The target is Gp34: MAHDLQKMMDGELVRLQLEIKKEQERRLAEKMIPVFGVWQSPINQYEFADPEQAISCAAGLLDKVLREVKDDLSKEGGLQGWNGNLLRIYVQHVNESDFAVLQPYLKDK

The starting binder is: SDEIIRLIAEVTIEGAAEALKENGVYDITPSDDVDEDGSPEEKLEHIKKTGNLNAFIYLLKKQ

This is the structural model for those sequences.
Amino acid sequence: MAHDLQKMMDGELVRLQLEIKKEQERRLAEKMIPVFGVWQSPINQYEFADPEQAISCAAGLLDKVLREVKDDLSKEGGLQGWNGNLLRIYVQHVNESDFAVLQPYLKDK
Amino acid sequence: SDEIIRLIAEVTIEGAAEALKENGVYDITPSDDVDEDGSPEEKLEHIKKTGNLNAFIYLLKKQ
């Protein structure tokens, strides 16, 4: 929800600030939930609730890269398009509130 | 040749699973630190521990 700060009275701004602080304090008591990610350079990112699905996703991306490398080695030019950090598999911990926001965007496969 | 890709993928996935549990992160990257004189088994173990794909390129050239 967007707030139009320029149309709020000073008392309304103070009340909003107190509500934000109260919510932040409530979130400190939340449990931390692991979210498993696969990042493919430069822009692709996939996030999962299930670590096995994150590993499976990474495996599929890696297999594709390895087959492209094999094909390129049989050609002049070699590995022209393969550089840098290719894949990162990681875990990040988020609170319950952030997990609820993320959940519709998490991959099932 | 498909077998070497399969082996590399298997050891990389084993390495990813172990690293995710122990360190919370596993980077699959190119690197230039691989000893070309090592055995294929040593190269596969290096990939498993590090995610360093330069050992993979070396193993492909040996086929």

The structures and effects on binding described here are all computed predictions, plausible but not measured.

The first step is A9I, in helix 1 of the binder. Assuming the binder acquires this change, the complex is predicted to be far less stable. A9 only grazes target L62 and L66, and with isoleucine there the binder has no reliable predicted placement. The branched side chain may be hard to accommodate in this design, though the contacts do not show why. The starting binder remains the incumbent.

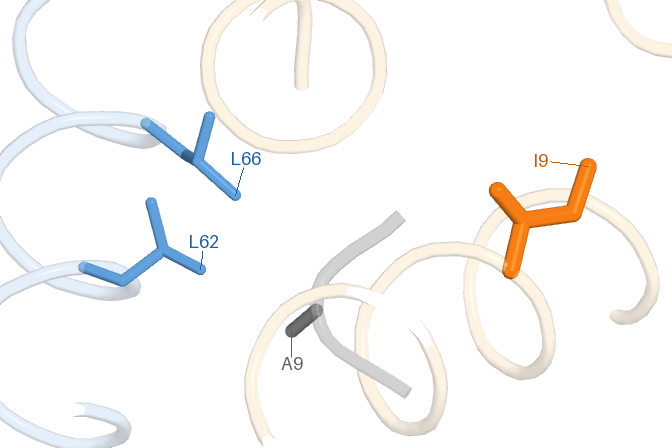
A9I overlaid on the incumbent's pose, with the old side chain in gray, the new one in orange and target L62 and L66 in blue. Dashes in these pictures mark polar contacts in a single prediction; a bond that most other predictions lack is treated as absent in the text.

With F56K applied in helix 3, binding is expected to be greatly reduced. F56 rests against target L66 and V69, and the lysine variant finds no convincing bound arrangement. A likely reason is that a charged group suits these aliphatic neighbors poorly.

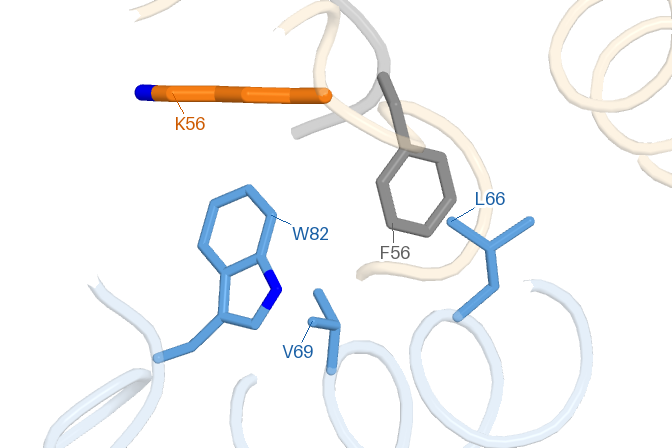
F56K overlaid on the incumbent's pose, beside target L66, V69 and W82.

Engineered into the incumbent at the same position, F56M sharply loosens predicted binding. Methionine is hydrophobic, yet the packing against target L66 and V69 gives way to an uncertain complex. Nonpolar character alone seems insufficient in this design, perhaps because a flexible chain costs more to hold in place than a ring.

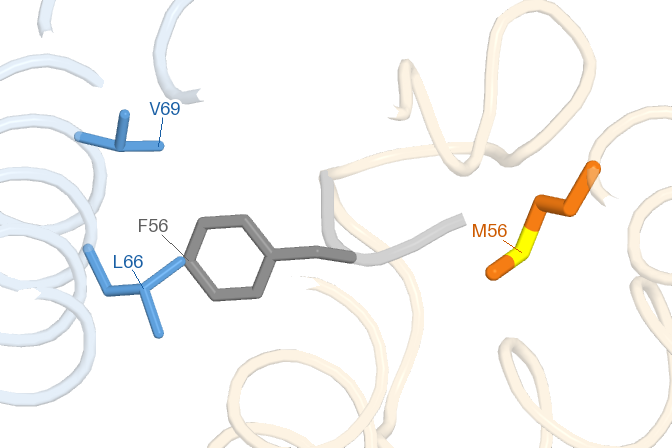
F56M overlaid on the incumbent's pose, beside target L66 and V69.

If the binder takes on I28F in strand 1, the modelled complex is less stable. I28 lies against target L87 and shares a backbone hydrogen bond with it. F28 keeps both interactions and also reaches target L62 and I89. The added contacts do not explain the decline, although the ring may fit awkwardly between the target's helix and strand.

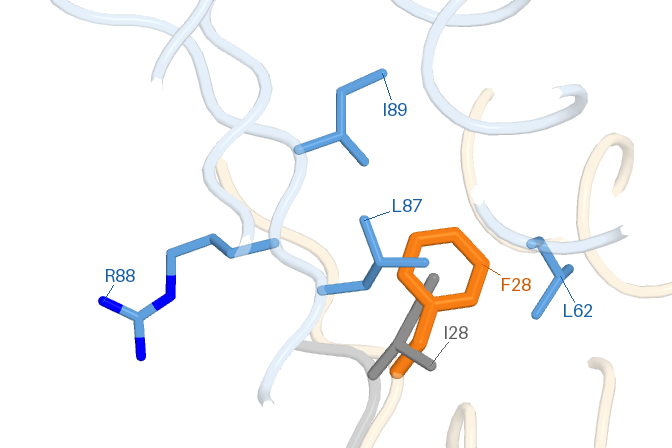
I28F among target L62, L87, R88 and I89.

With L60Q in helix 3, predicted binding is much weaker. L60 leans on target K70 and L73, whereas the glutamine variant cannot be placed with confidence. Lysine has a long hydrocarbon stem, so these target residues can together offer a nonpolar surface, which presumably suits leucine better than an amide.

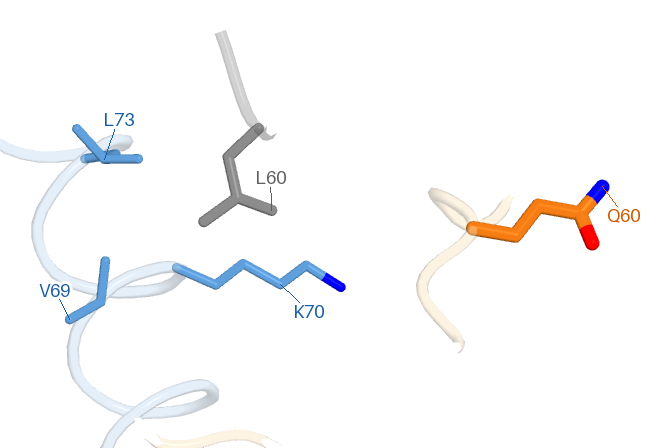
L60Q overlaid on the incumbent's pose, near target V69, K70 and L73.

Introduced into the loop after strand 1, P30I is predicted to loosen binding severely. P30 sits against target W82 and G84, and no dependable pose emerges with isoleucine. A side chain that branches right beside the backbone may be the wrong shape for this spot.

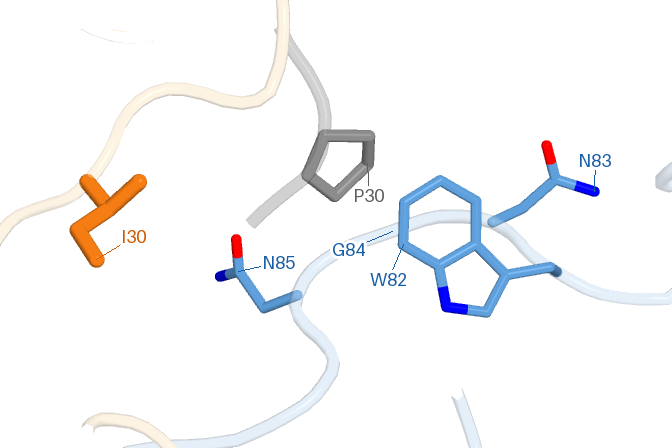
P30I overlaid on the incumbent's pose, near target W82, N83, G84 and N85.

Assuming strand 1 acquires D27W, the complex is expected to be far less stable. D27 lies along target R88 and forms a salt bridge with it. Tryptophan removes the negative charge and adds considerable bulk, and either could be why the variant has no well-defined position on the target.

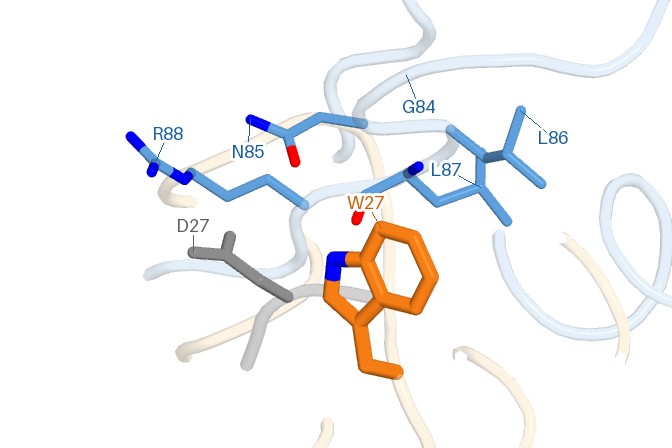
D27W overlaid on the incumbent's pose, along target G84 through R88.

With L53N applied in the loop before helix 3, computed binding drops steeply. L53 touches target W82 in the incumbent, and the placement of the asparagine variant is unresolved. A short polar side chain is probably a poor partner for the indole ring, and may also support the binder's own fold less well.

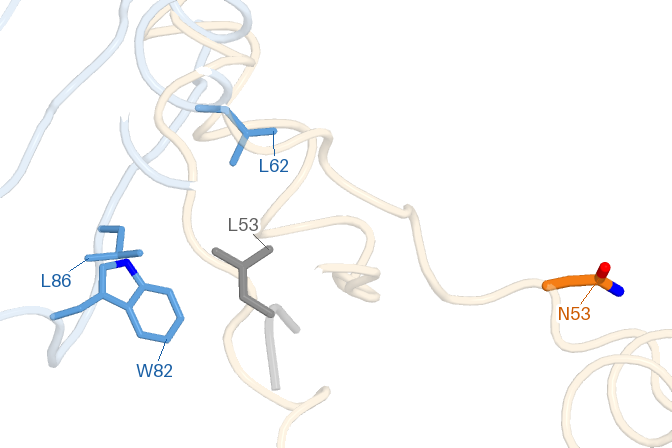
L53N overlaid on the incumbent's pose, near target L62, W82 and L86.

Built into strand 1, I28A greatly weakens predicted binding. Alanine could in principle keep the backbone hydrogen bond to target L87, but it lacks most of the side chain that meets that residue, and no credible complex results. Together with I28F, this suggests that the position prefers a hydrophobic group of intermediate size.

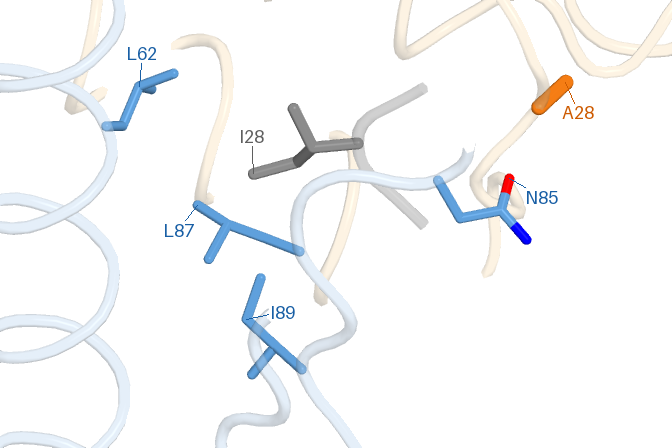
I28A overlaid on the incumbent's pose, among target L62, N85, L87 and I89.

If the binder acquires G24K in the loop after helix 1, the complex is predicted to be more stable. G24 makes a backbone hydrogen bond with target V91, while K24 loses that bond and only brushes target I89, Y90 and V91. Elsewhere, binder A16 now meets target I89 and binder N23 meets target V91, though binder L53 leaves target W82. Since the lysine touches so little, the benefit may come from a shift in the loop that seats its neighbors better. The G24K variant becomes the incumbent.

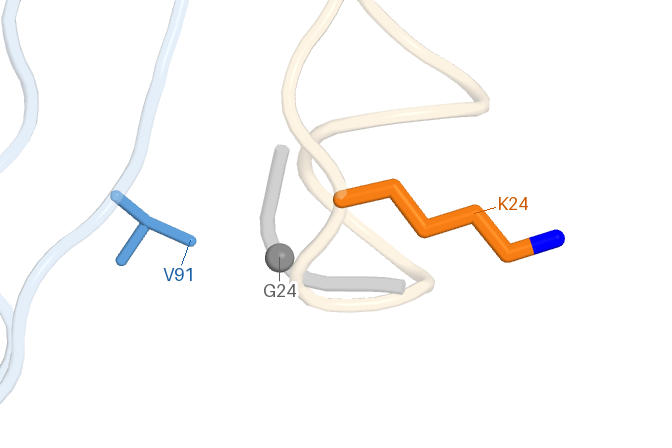
G24K beside target V91.

With A9I applied again, now alongside K24, predicted binding is enhanced. In this incumbent A9 rests on target L62, and I9 extends the contact to target A59 and D63. Binder I13 moves from target A58 and L62 to I55, binder L53 and F56 both engage target W82, and binder L60 loses target L73. The same change is strongly unfavorable in the starting design, so G24K has presumably adjusted or steadied the interface enough to make the extra bulk useful. The incumbent now carries G24K and A9I.

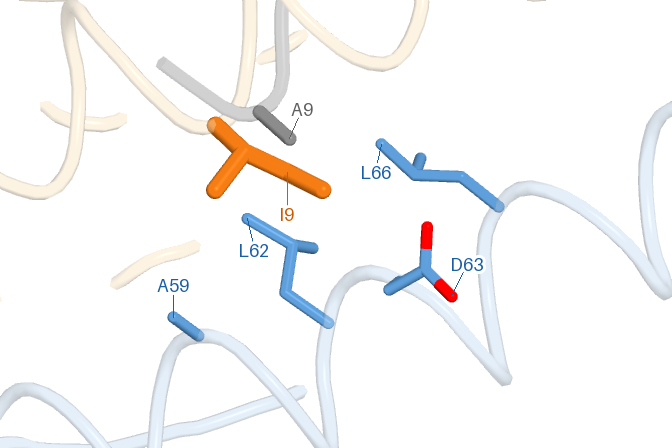
A9I against target A59, L62, D63 and L66.

Engineered into helix 1 of this incumbent, T12F loosens modelled binding. T12 contacts target L62, and F12 spreads over target A58 and A59 as well. Binder V25 gains target Y90 and binder K61 gains target L73, but binder I9 loses target A59, and binder I28 loses target L62 and I89. The ring appears to win its space at the expense of well-seated neighbors, and T12 stays.

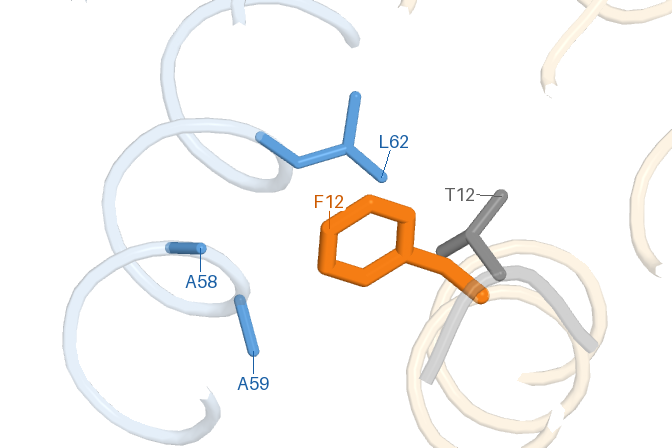
T12F against target A58, A59 and L62.

Assuming the binder acquires Y26K in strand 1, the computed complex is much less stable. Y26 pairs its backbone with that of target I89 and also packs against this residue, while the lysine variant yields no trustworthy pose. Lysine has the same backbone groups, so the loss probably reflects the tyrosine side chain, which can cover nonpolar surface and favors a strand conformation.

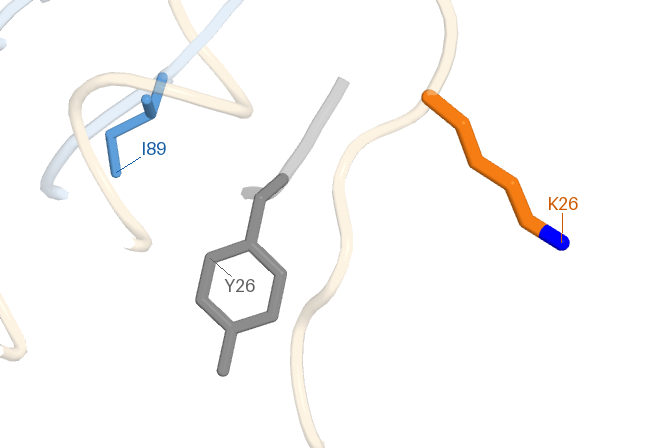
Y26K overlaid on the incumbent's pose, beside target I89.

With P30Y applied, binding is expected to be roughly maintained. In the incumbent, this loop proline touches target W82, N83 and L86. Y30 keeps only W82 of these but adds a backbone hydrogen bond with target G84, plausibly because it has the amide hydrogen that proline lacks. Meanwhile binder D27 stops packing against target R88, and binder L53 and F56 part from target W82. Gains and losses seem to cancel, and the change is not kept.

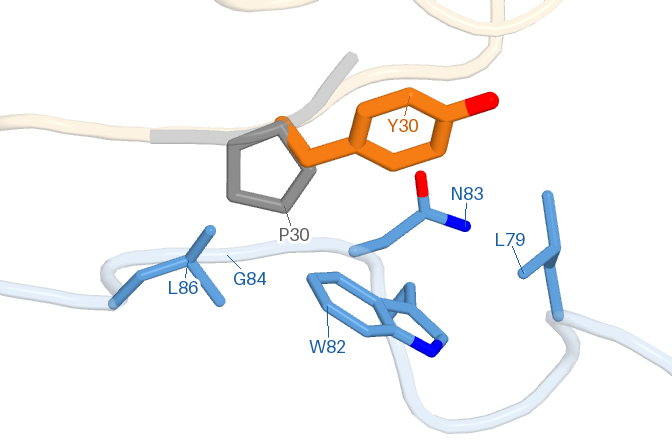
P30Y among target L79, W82, N83, G84 and L86.

Placed in helix 1, L20G is predicted to weaken binding drastically. L20 nestles among target F36, I55, I89, Y90 and V91, and without its side chain the binder has no clear docking position. Glycine would leave this hydrophobic cluster uncovered and may also fray the helix.

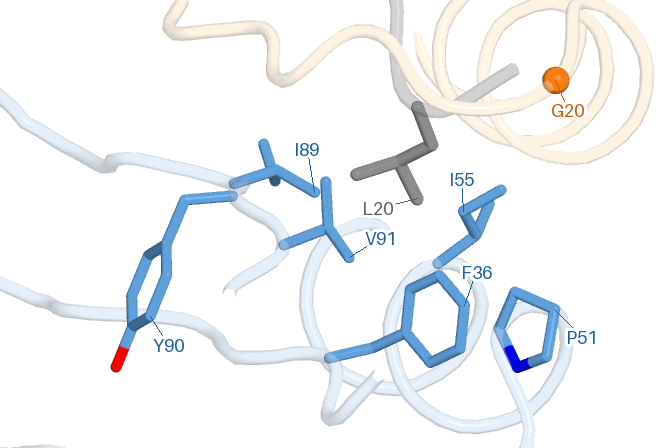
L20G overlaid on the incumbent's pose, among target F36, P51, I55, I89, Y90 and V91.

If helix 3 takes on F56I, the complex is predicted to be about as stable as before. F56 contacts target L66, V69 and W82, whereas I56 merely skims L66. Binder L60 gains target V69 and binder K61 gains target L73, while binder N23, I28 and P30 lose target V91, I89 and W82, respectively. The rest of helix 3 may be compensating. The contrast with F56M could reflect either isoleucine's stiffer shape or a more tolerant incumbent. F56 is retained.

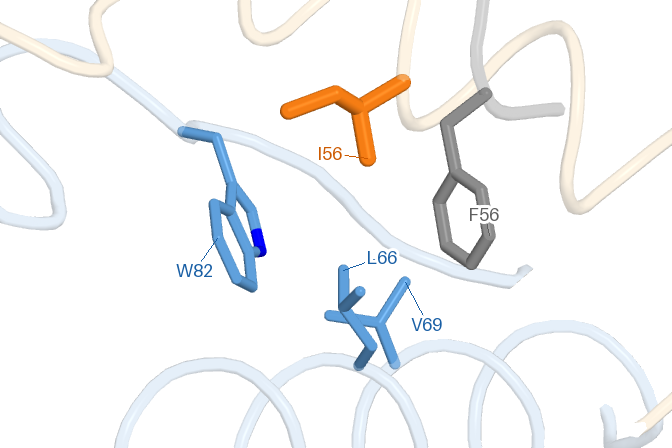
F56I near target L66, V69 and W82.

With D2E applied at the start of helix 1, predicted binding is reduced. In the incumbent, D2 forms salt bridges with target R67 and K70, but E2 reaches only R67. The charge is unchanged, so the extra methylene likely moves the carboxylate out of the spot where it can serve both partners. D2 stays.

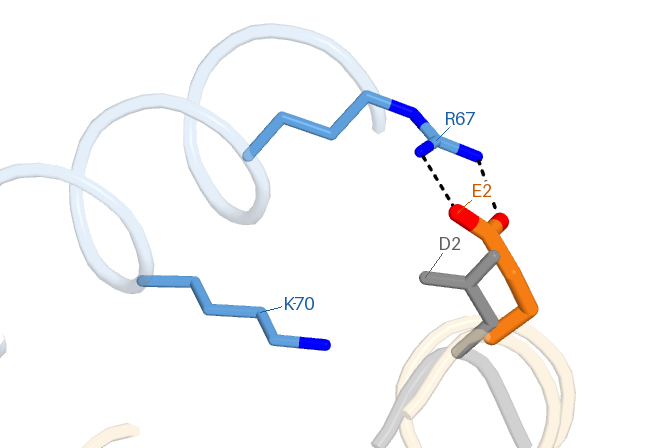
D2E with target R67 and K70.

Engineered into the incumbent, P30F tightens predicted binding. Where proline touches target W82, N83 and L86, F30 settles among target V69, L79, W82 and L86 and makes a backbone hydrogen bond with target G84. As with P30Y, binder D27 loses its packing against target R88, and binder L53 and F56 lose target W82. Tyrosine makes the same backbone bond, so the advantage probably lies in the wider hydrophobic contact available to a ring with no hydroxyl to bury. The change is kept.

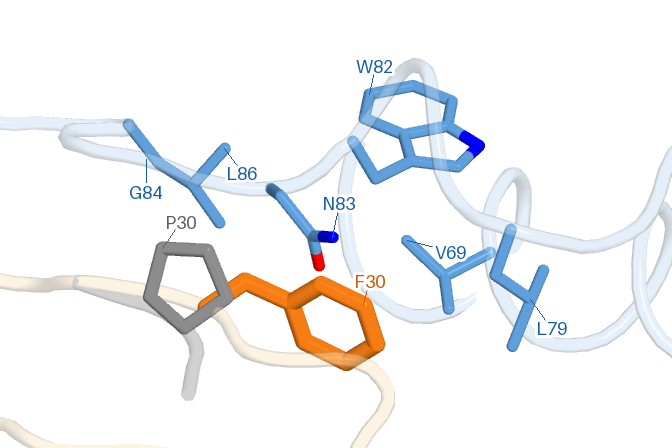
P30F among target V69, L79, W82, N83, G84 and L86.

The best design overall carries G24K, A9I and P30F. It is predicted to bind far better than the starting binder, and its interface is modelled with confidence.

Its sequence is: SDEIIRLIIEVTIEGAAEALKENKVYDITFSDDVDEDGSPEEKLEHIKKTGNLNAFIYLLKKQ

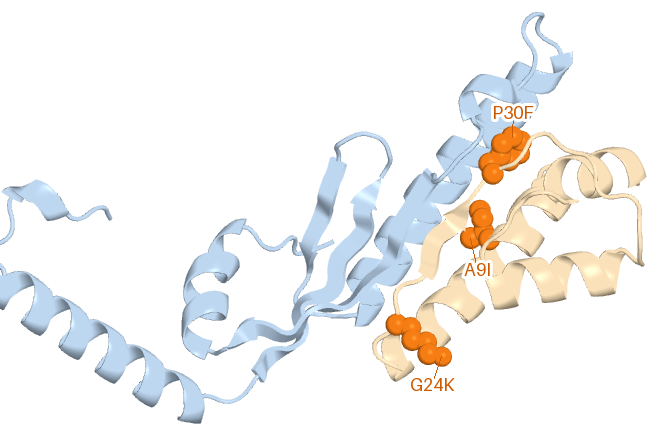
The whole final complex, with the target in pale blue, the binder in pale orange and the side chains that differ from the start as orange spheres.

For Gp34, the predictions favor a binder that pairs a strand with target L87 and I89 and anchors a hydrophobic side chain near each end of that strand. Binder L20 covers the cluster around target F36, I55 and I89, and binder F30 fills the site lined by target V69, L79, W82 and L86. Between them, the preferred binder residues are an aromatic Y26, an acidic D27 facing target R88, and a medium-sized aliphatic I28.

Along the target helix, the predictions favor binder I9 and a small T12 against target L62, and a short acid at binder position 2 near target R67. The benefit of I9 appears only with K24 in the binder's loop, so a rejected change can merit another try once the interface shifts. Binder helix 3 does best with nonpolar side chains toward target L66, V69 and K70: leucine at 60, and phenylalanine at 56, where isoleucine is tolerated once K24 and I9 are present.

The predictions argue against trimming binder L20 or I28, replacing Y26 with lysine or D27 with tryptophan, and lengthening D2. At least in the starting design, they also disfavor polar residues at binder positions 53, 56 and 60, methionine at 56 and isoleucine at 30. Aromatic bulk needs a site that suits it: phenylalanine touches more of the target at binder positions 12, 28 and 30 alike, but improves predicted binding only at 30.